User: How does this 72-residue minibinder sit on its target, a pyridoxamine 5'-phosphate oxidase N-terminal domain-containing protein from Candidatus Bathyarchaeota archaeon?

Target: MSSNKMTPEDKESLFKKAYTTMFCSHNKDGTIHAAPIWFNYKDGVFYFVSIKKSKRVANLKRNNIVSLAFLEQGTKTGEKGDTPSKCALVYGKAEMGFEPEEGYVAFSKWVFNKYYSDMDQTFDFDHSNFVTVKVVPDKIVHFYP

Starting binder: METELERLLNEVDDSSREVLEFIKKEAGVSDDLMIIIVEFYKLIKKSNPDDKSISDDFLVVIASDLLYDDDQ

Expert: The structures are computed, not measured, as is every verdict on binding. Binder helix 3 lays Ile36, Phe40, Leu43 and Ile44 against an aromatic surface formed by target Trp38, Phe112, Tyr116, Phe123, Phe125 and Phe130. Helix 4 covers target Tyr19, Pro36, Ile37, Trp38 and Ile51. Binder Asp65, Asp70 and Asp71 form salt bridges with target Arg56, Lys55 and Arg62, respectively.

User: Does the binder mutation p.Phe40Arg weaken or strengthen the grip?

Expert: Neither; the predicted grip is essentially unchanged, so the start remains the running best. Phe40 lies against target Phe112, Phe123 and Phe125, whereas arginine meets target Phe123 and Phe130. Its long chain and flat charged end can sit against rings, which may compensate.

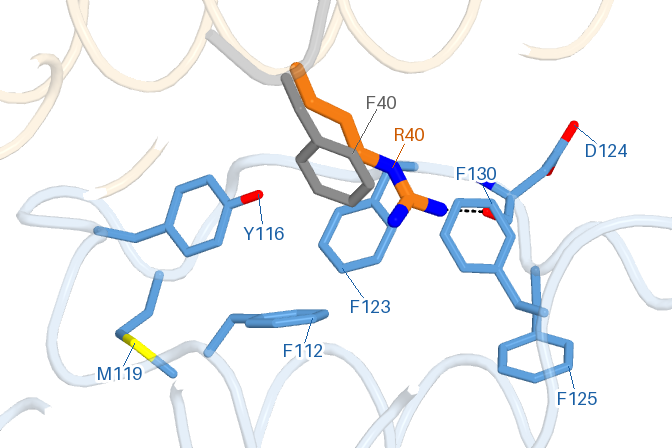
Binder p.Phe40Arg, with the old side chain gray and the new orange, is shown among target Phe112, Phe123, Phe125 and Phe130 in blue. Throughout, dashed lines are the polar contacts of just the one model drawn; some don't hold up in repeat predictions, and the text doesn't count them.

User: Report the expected outcome of p.Ile54Leu with p.Val61Phe.

Expert: Binding is likely impaired relative to the running best. Leu54 keeps target Tyr19 and adds Tyr115, but Phe61 loses target Pro36, and the backbone hydrogen bond from binder Ser64 to target His33 disappears. The ring may fit poorly, though neither mutation is isolated.

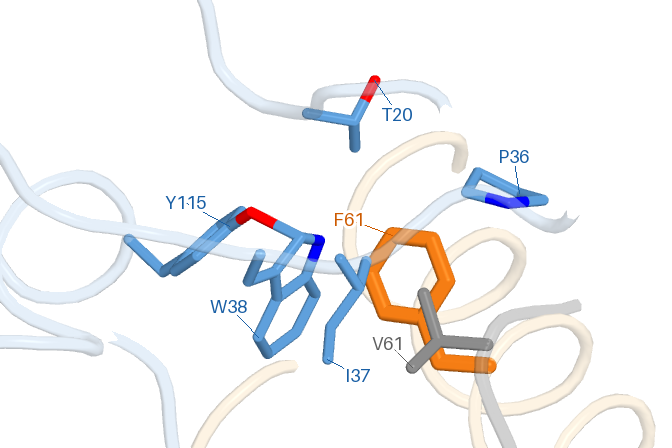
Binder p.Val61Phe is shown beside target Pro36, Ile37 and Trp38.

User: Is p.Asp57Thr with p.Tyr68Trp a gain-of-binding mutant?

Expert: Yes, it gains predicted binding and becomes the running best. Thr57 rests on target Trp38, which aspartate only grazed. Trp68 loses a backbone hydrogen bond to target Lys55 but covers both that residue and target Ser54. Removing a charge beside a ring and broadening the packing could each help.

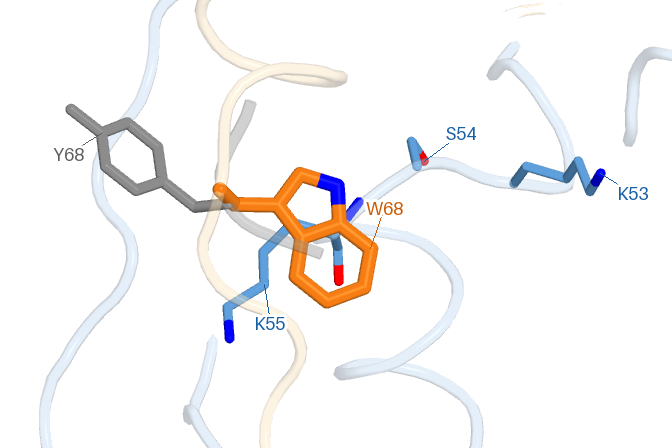
Binder p.Tyr68Trp is shown with target Lys53, Ser54 and Lys55.

User: Would p.Phe40Tyr, p.Leu43Lys, p.Ile44Val and p.Leu66Asn together compromise the hold?

Expert: Yes, the hold is predicted to loosen. Tyr40 and Lys43 keep their aromatic partners, Val44 shifts from target Trp38 to Tyr115, and Asn66 largely gives up leucine's contact with target Ile51. Added polarity on a hydrophobic face may be the cost.

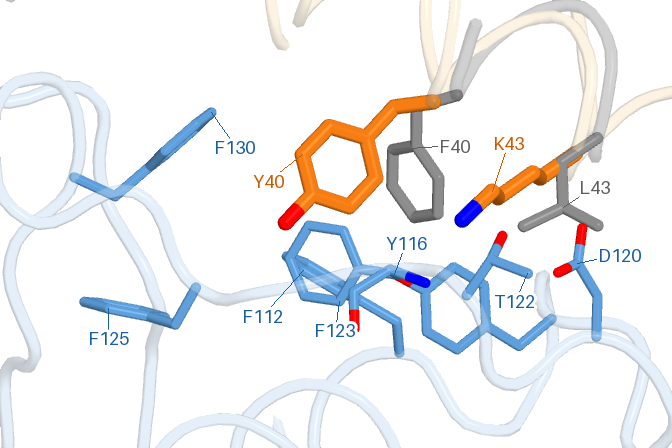
Binder p.Phe40Tyr and p.Leu43Lys are shown near target Phe112, Tyr116 and Phe123.

User: Is the mutant with p.Asn48His, p.Ile54Lys, p.Val61Ile and p.Asp69Asn a better binder than the running best?

Expert: Yes, it is predicted to be better, and all four mutations carry forward. The main partners persist: His48 hydrogen-bonds to the target Tyr115 backbone, Lys54 lies on target Tyr19, and Ile61 covers target Pro36, Ile37 and Trp38. Asn69 has no lasting contact. Nearby, binder Val60 gains target Pro36, and Thr57 moves from target Trp38 to Tyr19. Isoleucine's extra carbon may fill space better, but the gain belongs to the set.

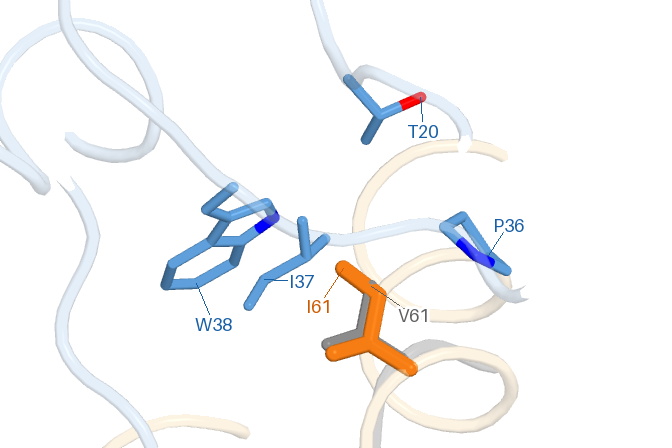
Binder p.Val61Ile is shown against target Pro36, Ile37 and Trp38.

User: Describe the change in affinity from p.Met1Gly with p.Phe40Val.

Expert: Predicted affinity holds steady, and the running best stays. Binder position 1 makes no stable contact either way. Val40 keeps target Phe123 and reaches Trp38, while losing target Phe112, Tyr116 and Phe125. The contacts do not explain why that costs so little.

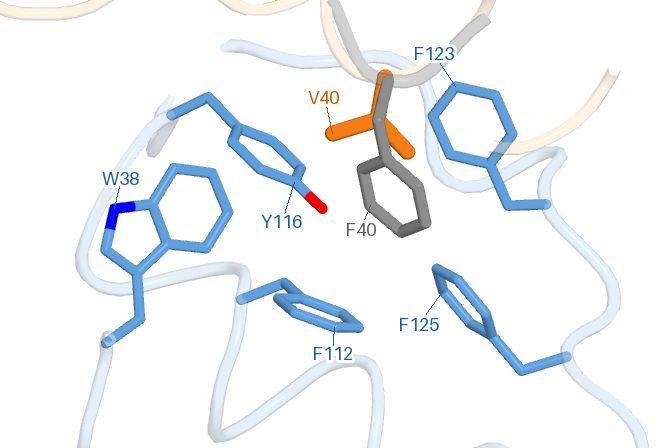
Binder p.Phe40Val is shown among target Trp38, Phe112, Tyr116, Phe123 and Phe125.

User: Does p.Ser47Ala weaken or strengthen the grip?

Expert: Neither; the modelled grip is about the same, so serine stays. Alanine still touches target Tyr116 but loses the hydrogen bond to the target Ser117 backbone, suggesting that this bond adds little.

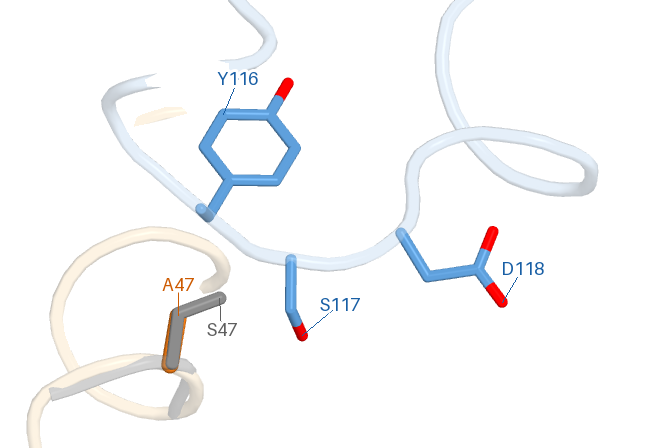
Binder p.Ser47Ala is shown beside target Tyr116, Ser117 and Asp118.

User: What is the expected outcome of p.Ser64Asp with p.Asp70Asn?

Expert: Binding is expected to suffer. Asp64 touches target Ala35 in place of the backbone hydrogen bond to target His33, and Asn70 loses the salt bridge to target Lys55. Either crowding a charge into the interface or removing a paired one could be responsible.

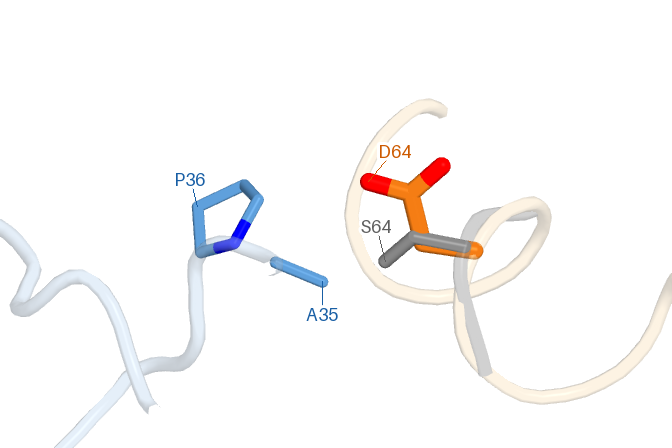
Binder p.Ser64Asp is shown with target Ala35 and Pro36.

User: Do p.Phe40Arg, p.Lys54His, p.Thr57Val and p.Ile62Arg make a gain-of-binding mutant?

Expert: No, predicted binding drops sharply. The old residues meet the target's aromatic surface and Tyr19, with Ile62 skimming target Ile51. The mutant cannot be placed reliably, so there are no new contacts to interpret. Arg40 was tolerated in the starting design, hinting at the other mutations or the combination.

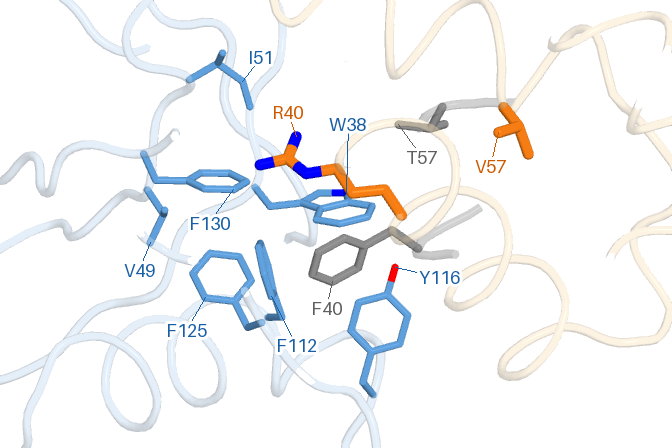
Binder p.Phe40Arg and p.Thr57Val are shown with target Trp38, Phe112, Tyr116 and Phe125.

User: Would p.Ile61Val with p.Ile62Phe compromise the hold?

Expert: Yes, severely, according to the prediction. Val61 keeps target Pro36 and Ile37 but no longer reaches Trp38. Phe62, like isoleucine, only brushes target Ile51. Such modest contact changes leave the size of the loss unexplained.

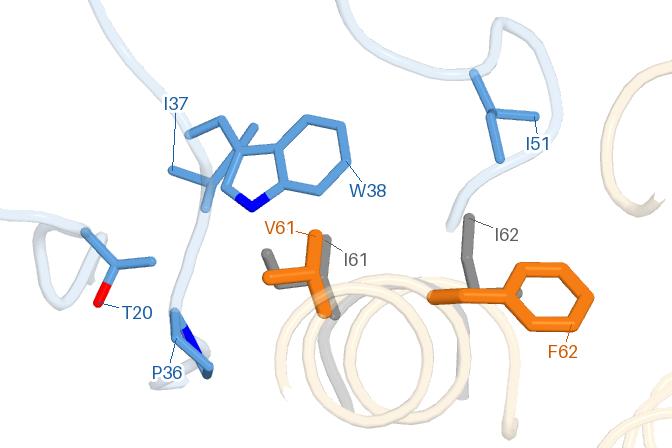
Binder p.Ile61Val and p.Ile62Phe are shown near target Pro36, Ile37, Trp38 and Ile51.

User: Does p.Phe58Leu with p.Ile61Val give a better binder than the running best?

Expert: No, it is predicted to be poorer. Leu58 still meets target Trp38, though without a ring of its own, while Val61 loses target Pro36 and Trp38. Two smaller side chains probably cover this strand less fully.

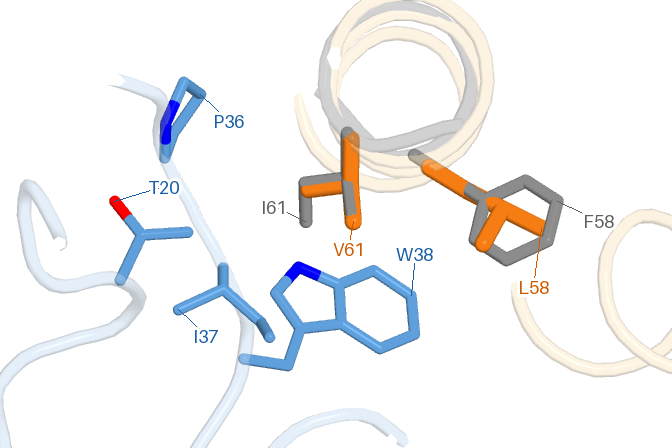
Binder p.Phe58Leu and p.Ile61Val are shown against target Pro36, Ile37 and Trp38.

User: How does affinity change with p.Glu39Phe and p.Lys54Glu?

Expert: Predicted affinity falls. Phe39 settles on target Phe123, which glutamate hardly reached. Glu54 leaves target Tyr19 to hydrogen-bond with target Tyr115, and binder Ser47 loses its hydrogen bond. Leaving that first ring may cost more than the new contacts return.

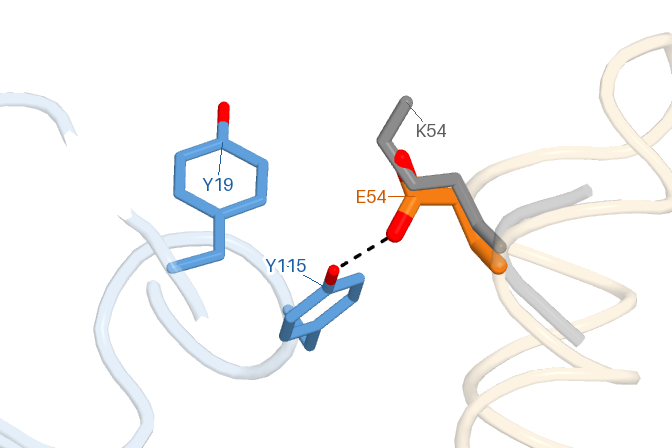
Binder p.Lys54Glu is shown with target Tyr19 and Tyr115.

User: Do p.Ile36Glu, p.Lys46Gln, p.Leu66Phe and p.Asp70Tyr weaken or strengthen the grip?

Expert: They greatly weaken the predicted grip. Glu36 keeps target Phe130 and bonds to the target Asp126 backbone, but brings two negative charges close together. Gln46 and Tyr70 lose salt bridges to target Asp118 and Lys55, while Phe66 retains target Ile51 and adds Lys53. Poorer charge matching is a plausible cause.

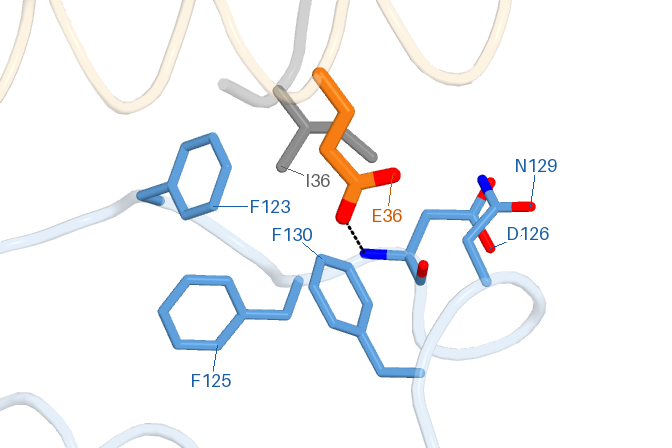
Binder p.Ile36Glu is shown near target Phe125, Asp126 and Phe130.

User: Report the expected outcome of p.Leu33Glu with p.Ile62Thr.

Expert: Binding is expected to be far weaker. Glu33 abandons target Asn129 and Phe130 for a salt bridge with target Lys53, and binder Ile36 also loses target Phe130. Thr62 loses the faint contact with target Ile51. The new charge pair apparently cannot make up for the lost hydrophobic packing.

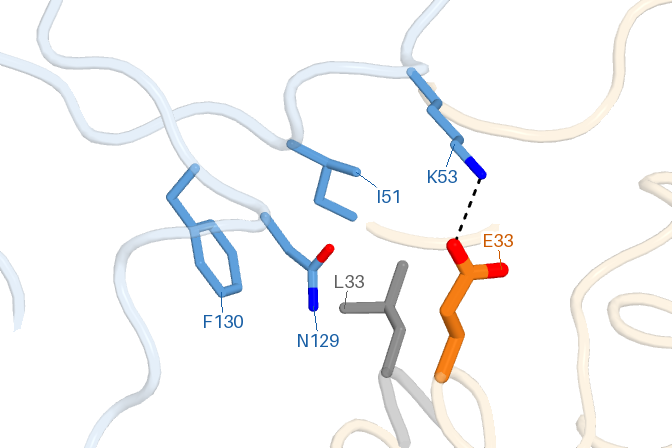
Binder p.Leu33Glu is shown with target Ile51, Lys53, Asn129 and Phe130.

User: Should p.Ile44Val alone be considered a gain-of-binding mutant?

Expert: Yes, it gains computed binding and becomes the running best. Both side chains lie against target Trp38, so the contacts offer no explanation, though valine may fit more easily. The same mutation appeared in an earlier losing mutant, a reminder that a group's outcome need not apply to each member.

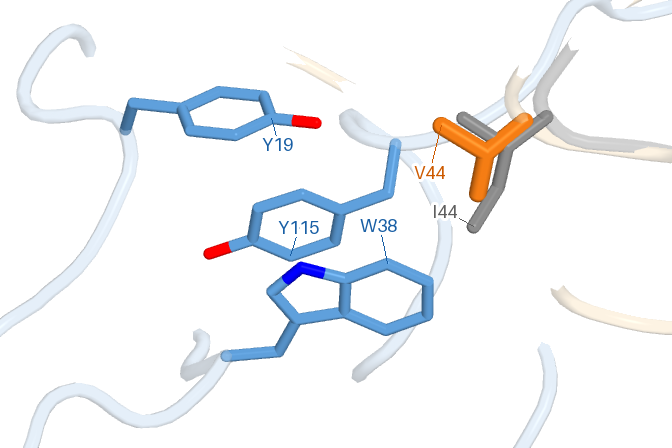
Binder p.Ile44Val is shown beside target Tyr19, Trp38 and Tyr115.

User: Would p.Lys46Arg, p.Ile61Trp, p.Asp71Glu and p.Gln72Asp compromise the hold?

Expert: Yes, the predicted hold is much weaker. Trp61 loses target Pro36, and Glu71 loses the salt bridges to target Lys55 and Arg62. Binder positions 46 and 72 have no stable contacts before or after. Binder Ile36 and Phe40 also leave target Phe125, suggesting that the bulky tryptophan may shift the binder.

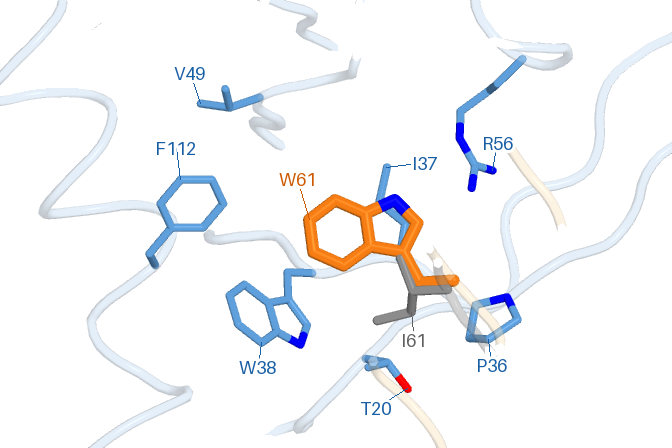
Binder p.Ile61Trp is shown among target Thr20, Pro36, Ile37 and Trp38.

User: Which design is best overall?

Expert: It is the one carrying p.Ile44Val, p.Asn48His, p.Ile54Lys, p.Asp57Thr, p.Val61Ile, p.Tyr68Trp and p.Asp69Asn. It is predicted to bind far better than the start, with a confidently modelled interface.

Final binder: METELERLLNEVDDSSREVLEFIKKEAGVSDDLMIIIVEFYKLVKKSHPDDKSKSDTFLVIIASDLLWNDDQ

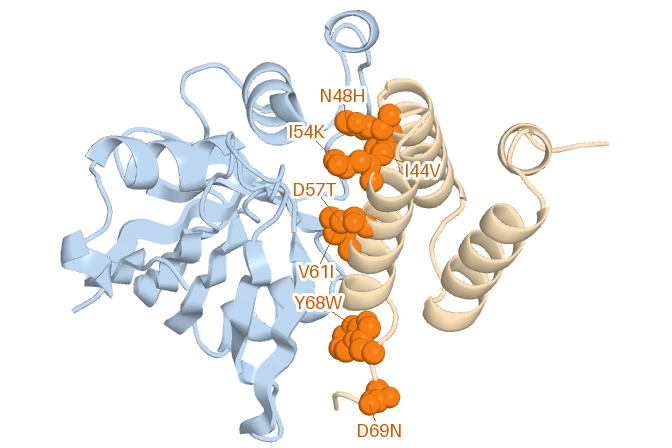
The whole final complex is shown with the target pale blue, the binder pale orange and side chains that differ from the start as orange spheres.

User: What does this target want from a binder?

Expert: The predictions favor a closely fitted hydrophobic face. Target Pro36, Ile37 and Trp38 are best served by binder Val44, Phe58 and Ile61, although only valine's benefit is isolated. Binder Leu33, Ile36 and Leu43 cover the target's aromatic rings, Leu66 covers target Ile51, and Lys54 and Thr57 rest on target Tyr19. Acidic binder Asp65 and Asp71 match target Arg56, Lys55 and Arg62. Binder positions 40 and 47 tolerate some change.

The predictions disfavor mutants with acids at binder positions 33, 36, 54 or 64, rings or a return to valine at 61, replacements for Ile62, or an uncharged residue at 70. All of those mutations came with others, so each warning remains an inference.